A binder for this site must cover greasy side chains on both helices and strands while accommodating the charged groups and backbone atoms among them. Burying nonpolar surface generally pays, but taking water away from a polar group has a cost unless a new partner is supplied.

The target is a HicB-like antitoxin of toxin-antitoxin system domain-containing protein, from Bacteria candidate phyla, and the sequence may be a single domain of it. All structures and binding outcomes here are computed, not measured.

Target sequence: MQLNLTSQIWKEGKMYVSYNPELDISTCGRTLNEAKKNLKEAIEAFLEEAEKMGTLKQILKESGFVLEKRKWQAPEFLGWERIPIAI

Starting minibinder, 91 residues: MTEEERIEAFKEIQIDRAVRLVEAIGGDEDADEFRRRLESMSPPKVGKVAAVLRAVGIPLKKKGLSFSSLSLEDFSSASFARISFRRPRLQ

Structure prediction before any mutation:
Amino acid sequence: MQLNLTSQIWKEGKMYVSYNPELDISTCGRTLNEAKKNLKEAIEAFLEEAEKMGTLKQILKESGFVLEKRKWQAPEFLGWERIPIAI
Amino acid sequence: MTEEERIEAFKEIQIDRAVRLVEAIGGDEDADEFRRRLESMSPPKVGKVAAVLRAVGIPLKKKGLSFSSLSLEDFSSASFARISFRRPRLQ
């Protein structure tokens, strides 16, 4: 089974934080590539455990995935934006 | 804030998230032990362990089940990449 999942990465000081919003998984790394790798590994571990527990389909549905023609489709990604707020 | 303080702050946030899930399902004594184990891990590893805990804990919490069969040996340094949790029996 192939899934398309989101990786959001930002820098906090010299640390790179990576986040997957569909499953709410976060990790980090000392480099961009390390943070990406660590997030992928964390997602894979999550999905493997969910499959073992027999709950993967329900978790994907609750995360916004839709099963169409035997393939899981992620929520449609339309972009990102930073909204400036004066306080 | 130093770089080490930023890294520890990230780690503490992830530990708190994981420990709160354990408290909700397994109780305070299990949560204290998990906190101690997580505090000894690198920050990226804490993130990976927290992800596995969520995969097990979300279904258990929805079904009213607990982490009663969870073993602290599952978090040994040699097995962190292969964290497995026993499936608890329904009550």

Each variant is compared with the reference, meaning the best design so far, initially the starting one.

## Variant 1: A51T

Problem: Ala51, in the binder's third helix, rests against the target's Ile25 and Ala42. What does A51T do?

Solution: The replacement is predicted to weaken binding, and the reference stays. No reliable bound structure emerges, so the cause is uncertain. Threonine's branched, partly polar side chain may fit poorly where a methyl group meets nonpolar neighbours.

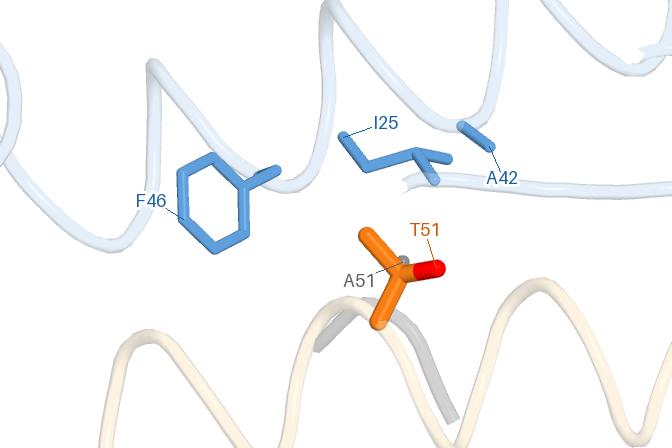
A51T beside the target's Ile25, Ala42 and Phe46, with the old side chain gray, the new one orange and target residues blue. Each close-up shows one of several predicted models, with close polar atoms joined by dashes; the description keeps to bonds found in a majority of the models.

## Variant 2: P44L

Problem: The binder's Pro44, also in helix 3, touches the target's Cys28 and makes a backbone hydrogen bond to Thr27. How does P44L fare?

Solution: Predicted binding weakens, so proline is kept. The variant cannot be placed on the target with confidence. Proline restricts the backbone, and leucine may give up a local shape that helps position the helix.

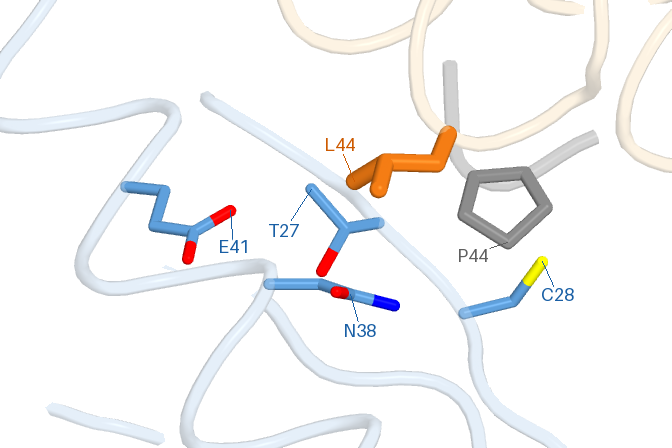
P44L with the target's Thr27, Cys28, Asn38 and Glu41.

## Variant 3: A55W

Problem: Ala55 of binder helix 3 lies against Phe46 and Glu49 on a target helix. What follows from A55W?

Solution: Tryptophan is predicted to weaken binding and is dropped. The bound arrangement is too uncertain to read, but a plausible inference is that the large indole ring lacks room where the helices meet.

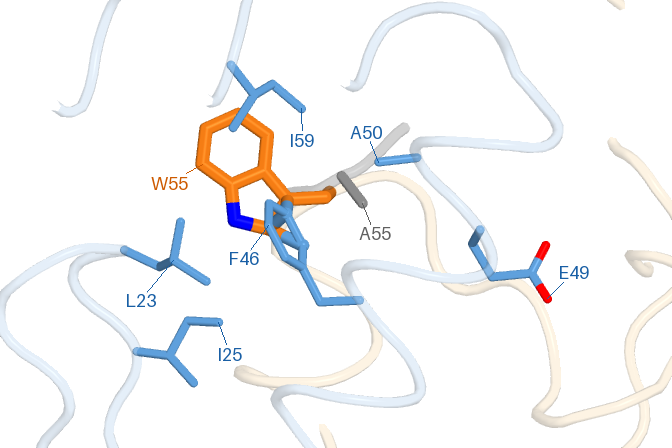
A55W among the target's Leu23, Ile25, Phe46, Glu49, Ala50 and Ile59.

## Variant 4: R54K

Problem: Arg54, in binder helix 3, donates a hydrogen bond to the backbone of the target's Leu23. Does R54K change anything?

Solution: Predicted binding is essentially unchanged, and arginine stays. Lysine keeps that bond, touches the target's Phe46, and engages Asp24 through both a backbone hydrogen bond and a salt bridge. Elsewhere, binder Ile58 reaches target Phe46 while binder Val56 leaves target Met53. Either long, positive side chain seems able to serve here.

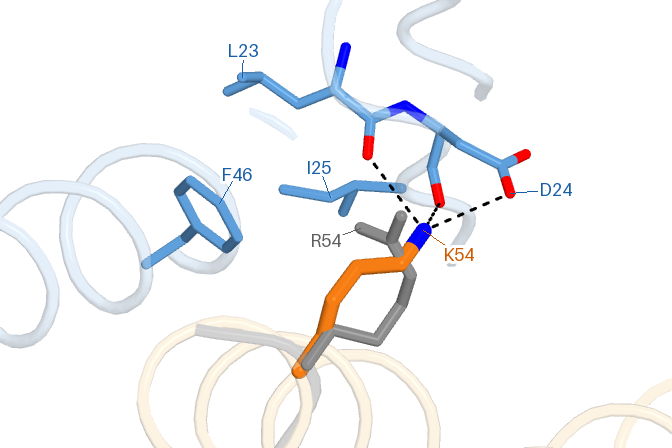
R54K near the target's Leu23, Asp24, Ile25 and Phe46.

## Variant 5: P59A

Problem: Pro59 sits in binder helix 3, against the target's Thr55. What is the effect of P59A?

Solution: This replacement is predicted to strengthen binding, and the variant becomes the reference. Ala59 contacts the target's Met53, and binder Ile58 settles against target Phe46 and Ile59. Binder Lys48 trades its interactions with target Asn38 and Glu41 for contact with Ala45. Alanine restores the backbone NH that proline lacks, probably letting the helix present its nonpolar face better.

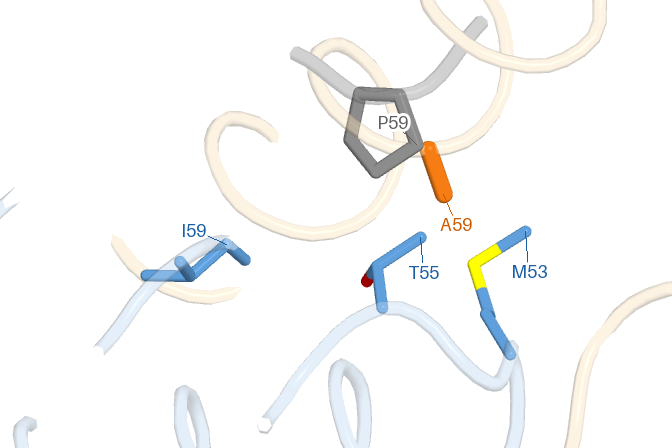
P59A with the target's Met53, Thr55 and Ile59.

## Variant 6: E3L

Problem: Glu3, in binder helix 1, touches the target's Gly13 and Lys14 and hydrogen-bonds to the backbone of Lys14 and Met15. How does E3L compare?

Solution: It is predicted to strengthen binding greatly and gives a new reference. Leu3 lies against the target's Lys14, Met15 and Arg30. Binder Glu4 gains a salt bridge to Arg30, and binder Arg6 engages target Glu12. Meanwhile binder Arg17 loses its bond to the target's Asp24 backbone, and binder Pro44 leaves target Thr27 and Cys28. Leucine likely suits methionine and the hydrocarbon stems of lysine and arginine, though the wider shift may also contribute.

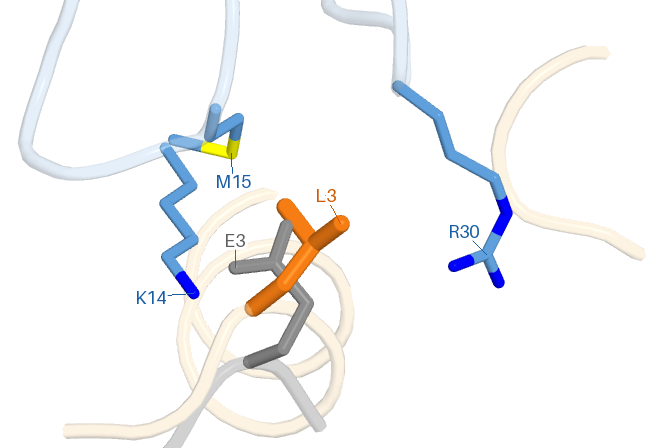
E3L by the target's Lys14, Met15 and Arg30, with the old binder laid onto the new pose.

## Variant 7: I58Y

Problem: Ile58 of binder helix 3 contacts the target's Phe46 and Ile59. What happens with I58Y?

Solution: Tyrosine is predicted to strengthen binding and is carried forward. It spreads across the target's Thr55, Gln58, Ile59 and Glu62, hydrogen-bonding to Glu62. Binder Arg54 also gains a bond to the target's Asp24 backbone, while binder Lys62 loses touch with target Gln58. A broad ring tipped with a hydroxyl appears well matched to this partly polar surface.

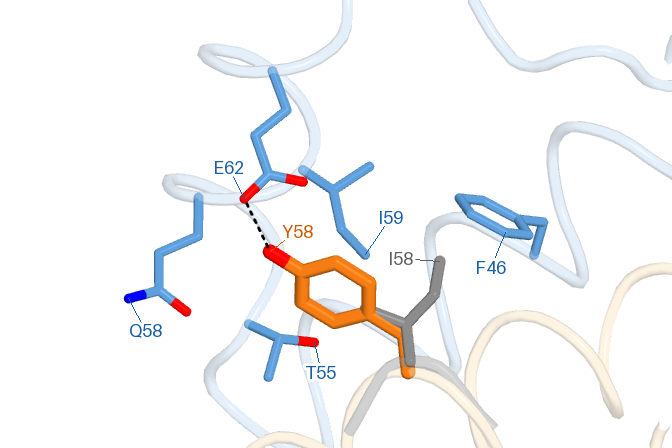
I58Y with the target's Phe46, Thr55, Gln58, Ile59 and Glu62.

## Variant 8: Y58E

Problem: Binder Tyr58 now covers the target's Thr55, Gln58 and Ile59 and bonds to Glu62. What does Y58E bring?

Solution: The computed effect is to weaken binding, so tyrosine remains. Glu58 finds no lasting partner, although binder Lys62 and Lys63 pick up contacts nearby. Binder Arg54 and Val56 also lose packing against target Asp24 and Met53, respectively. Glutamate removes the ring and is probably repelled by the target's Glu62.

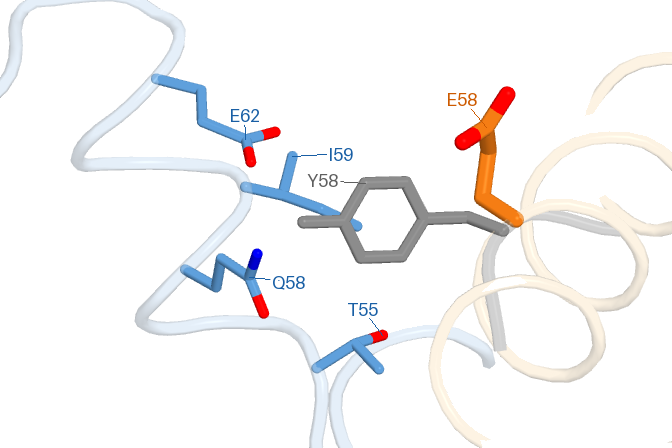
Y58E facing the target's Thr55, Gln58, Ile59 and Glu62.

## Variant 9: E4D

Problem: Glu4, in binder helix 1, forms a salt bridge with Arg30 in a target loop. Does E4D matter?

Solution: Binding is predicted to stay about the same, and the reference keeps glutamate. Aspartate preserves the bridge, while the distant contact between binder Lys48 and target Ala45 disappears. The pairing seems to tolerate a shorter acid.

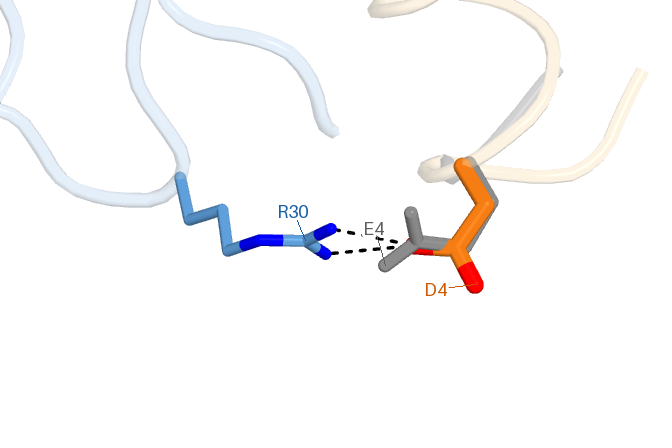
E4D opposite the target's Arg30.

## Variant 10: R6F

Problem: Arg6 of binder helix 1 lies along the target's Glu12, Gly13 and Met15 and hydrogen-bonds to the Glu12 backbone. How does R6F turn out?

Solution: Phenylalanine is predicted to weaken binding sharply and is not retained. With no dependable model of the complex, the reason is tentative. The ring cannot donate arginine's hydrogen bond, and it offers no positive charge to the nearby glutamate.

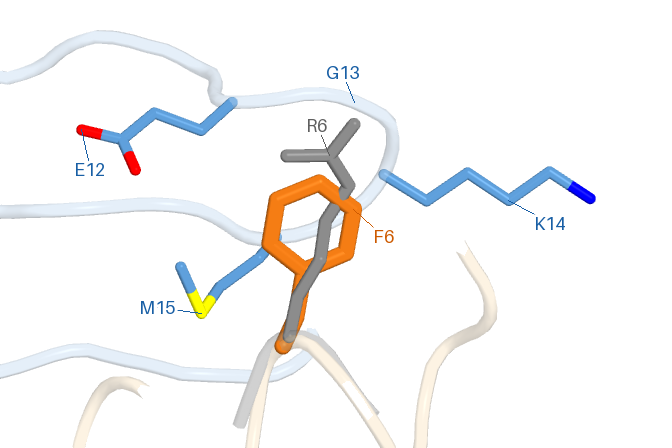
R6F near the target's Glu12, Gly13, Lys14 and Met15, with the variant laid onto the earlier design's pose.

## Variant 11: P44L

Problem: In the current reference, binder Pro44 touches the target's Asn38. What does P44L do in this setting?

Solution: Here it is predicted to weaken binding severely, and proline again stays. Leu44 still touches Asn38, and binder Lys48 loses target Ala45. These small changes do not explain so large an effect, but both tests are consistent with a role for proline in shaping the backbone.

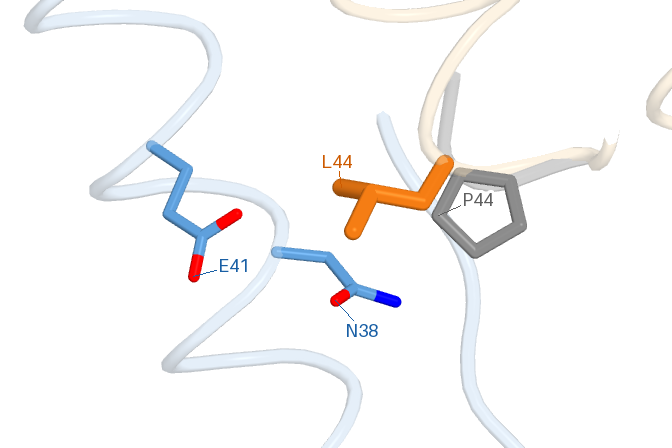
P44L beside the target's Asn38 and Glu41.

## Variant 12: A55G

Problem: Binder Ala55 now nestles against the target's Phe46, Glu49 and Ala50. What results from A55G?

Solution: Modelled binding weakens greatly, and alanine is kept. Gly55 only grazes the target's Phe46 and Met53. Binder Lys48 gains target Ala42, while binder Leu3 loses target Arg30. Glycine probably leaves a gap and loosens the helix. Taken with the tryptophan variant, this suggests a space sized for a methyl group.

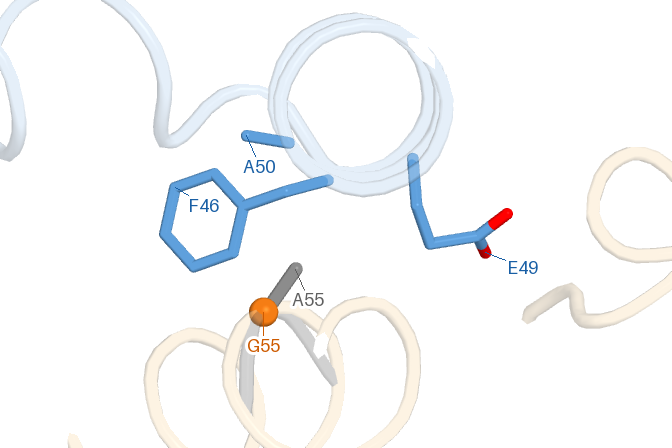
A55G against the target's Phe46, Glu49 and Ala50.

## Variant 13: K48M

Problem: Lys48, in binder helix 3, rests on the target's Ala45. What is the outcome of K48M?

Solution: Methionine is predicted to weaken binding, leaving the reference as it is. Met48 touches both Ala42 and Ala45 of the target, and binder Arg17 gains a salt bridge to target Asp24, so the contacts do not account for the result. Lysine's charge may help near the target's Glu41, even without a steady salt bridge.

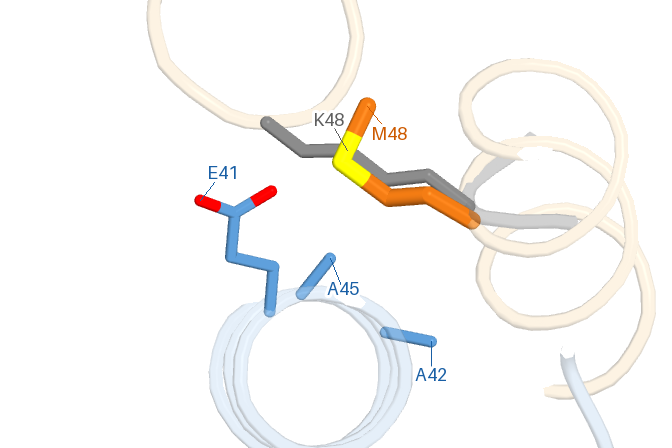
K48M with the target's Glu41, Ala42 and Ala45.

## Variant 14: F10Y

Problem: Phe10 of binder helix 1 covers Met15, Val17, Ser26, Thr27 and Cys28 on the target's strands. How does F10Y perform?

Solution: The replacement is predicted to weaken binding markedly and is discarded. Tyr10 keeps most of the packing and hydrogen-bonds to the target's Ser26. That bond perhaps fails to repay the cost of fitting a hydroxyl into a snug, largely nonpolar site.

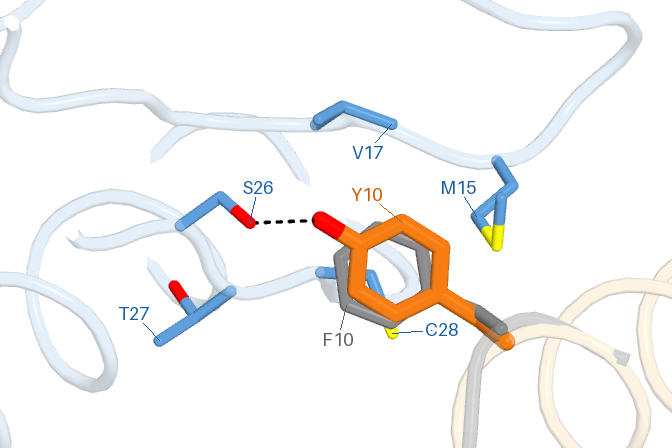
F10Y over the target's Met15, Val17, Ser26, Thr27 and Cys28.

## Variant 15: F10M

Problem: Binder Phe10 spans the same strand surface, from the target's Met15 and Val17 across to Cys28. What about F10M?

Solution: Predicted binding weakens by a wide margin, so phenylalanine stays. Met10 reaches the target's Ser26, Thr27 and Cys28 but misses Met15 and Val17. A slim, flexible chain apparently cannot cover what a flat ring does.

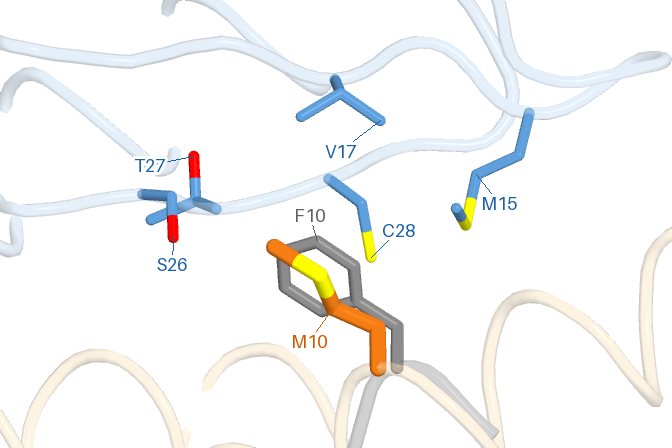
F10M with the target's Met15, Val17, Ser26, Thr27 and Cys28.

## Variant 16: K48L

Problem: Binder Lys48 contacts Ala45 on the target's helix. Where does K48L lead?

Solution: Leucine is predicted to weaken binding substantially and is left behind. It still touches Ala45, so the contacts offer no explanation. Like methionine, it removes a positive charge near the target's acidic residues, and its branching may make for a more awkward fit.

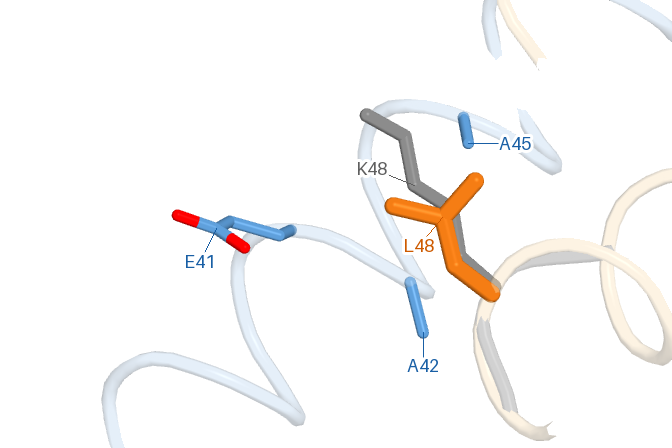
K48L near the target's Glu41, Ala42 and Ala45.

## Variant 17: F10G

Problem: The ring of binder Phe10 lies on the target's Met15, Val17, Ser26, Thr27 and Cys28. What does F10G do?

Solution: A large weakening of binding is predicted, and the reference stands. No trustworthy bound arrangement is found. Removing the side chain presumably empties the site and makes helix 1 less stable.

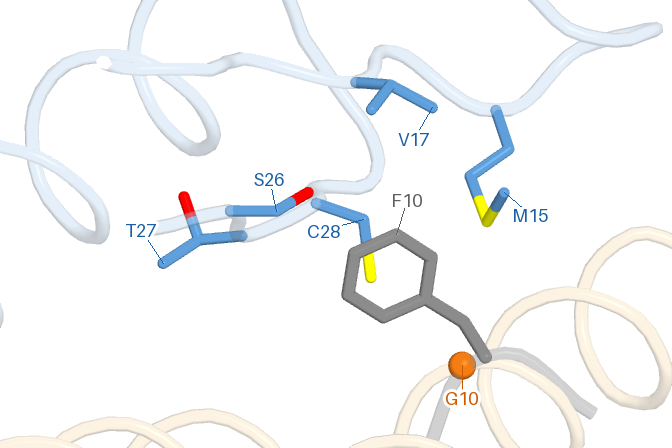
F10G above the target's Met15, Val17, Ser26, Thr27 and Cys28.

## The final design

The best design overall is variant 7, which carries P59A, E3L and I58Y. It is predicted to bind far more strongly than the starting design, and its interface is modelled with confidence.

Final sequence: MTLEERIEAFKEIQIDRAVRLVEAIGGDEDADEFRRRLESMSPPKVGKVAAVLRAVGYALKKKGLSFSSLSLEDFSSASFARISFRRPRLQ

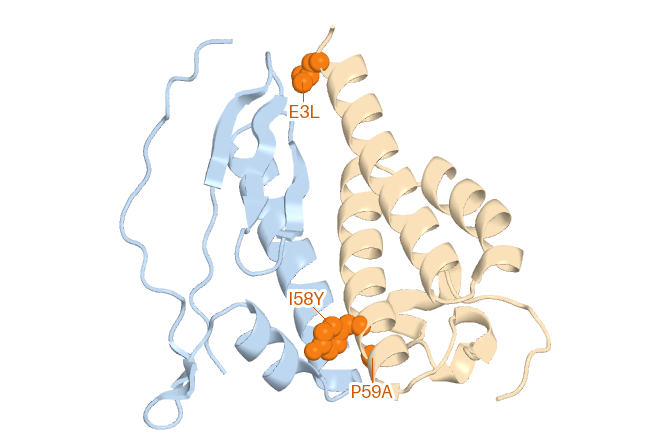
The whole final complex, with the target pale blue, the binder pale orange and side chains that differ from the start as orange spheres.

## What this target wants

On binder helix 1, the predictions favor phenylalanine at position 10, covering the target's strands, and leucine at 3, against its Met15 and neighbouring loops. They favor arginine at 6 for the target's Glu12 backbone, and accept either acid at 4 opposite its Arg30.

On binder helix 3, they favor alanine at 51 and 55, close against the target's helix, and tyrosine at 58, reaching its Glu62. Proline is preferred at 44 but alanine at 59. Lysine suits 48, and either arginine or lysine suits 54, by the target's Leu23 and Asp24.

The predictions argue against adding bulk at binder positions 51 or 55, glycine at 55, leucine at 44, and an acid at 58. They also disfavor trading the positive side chains at 6 and 48 for greasy ones, or giving up Phe10, even for tyrosine.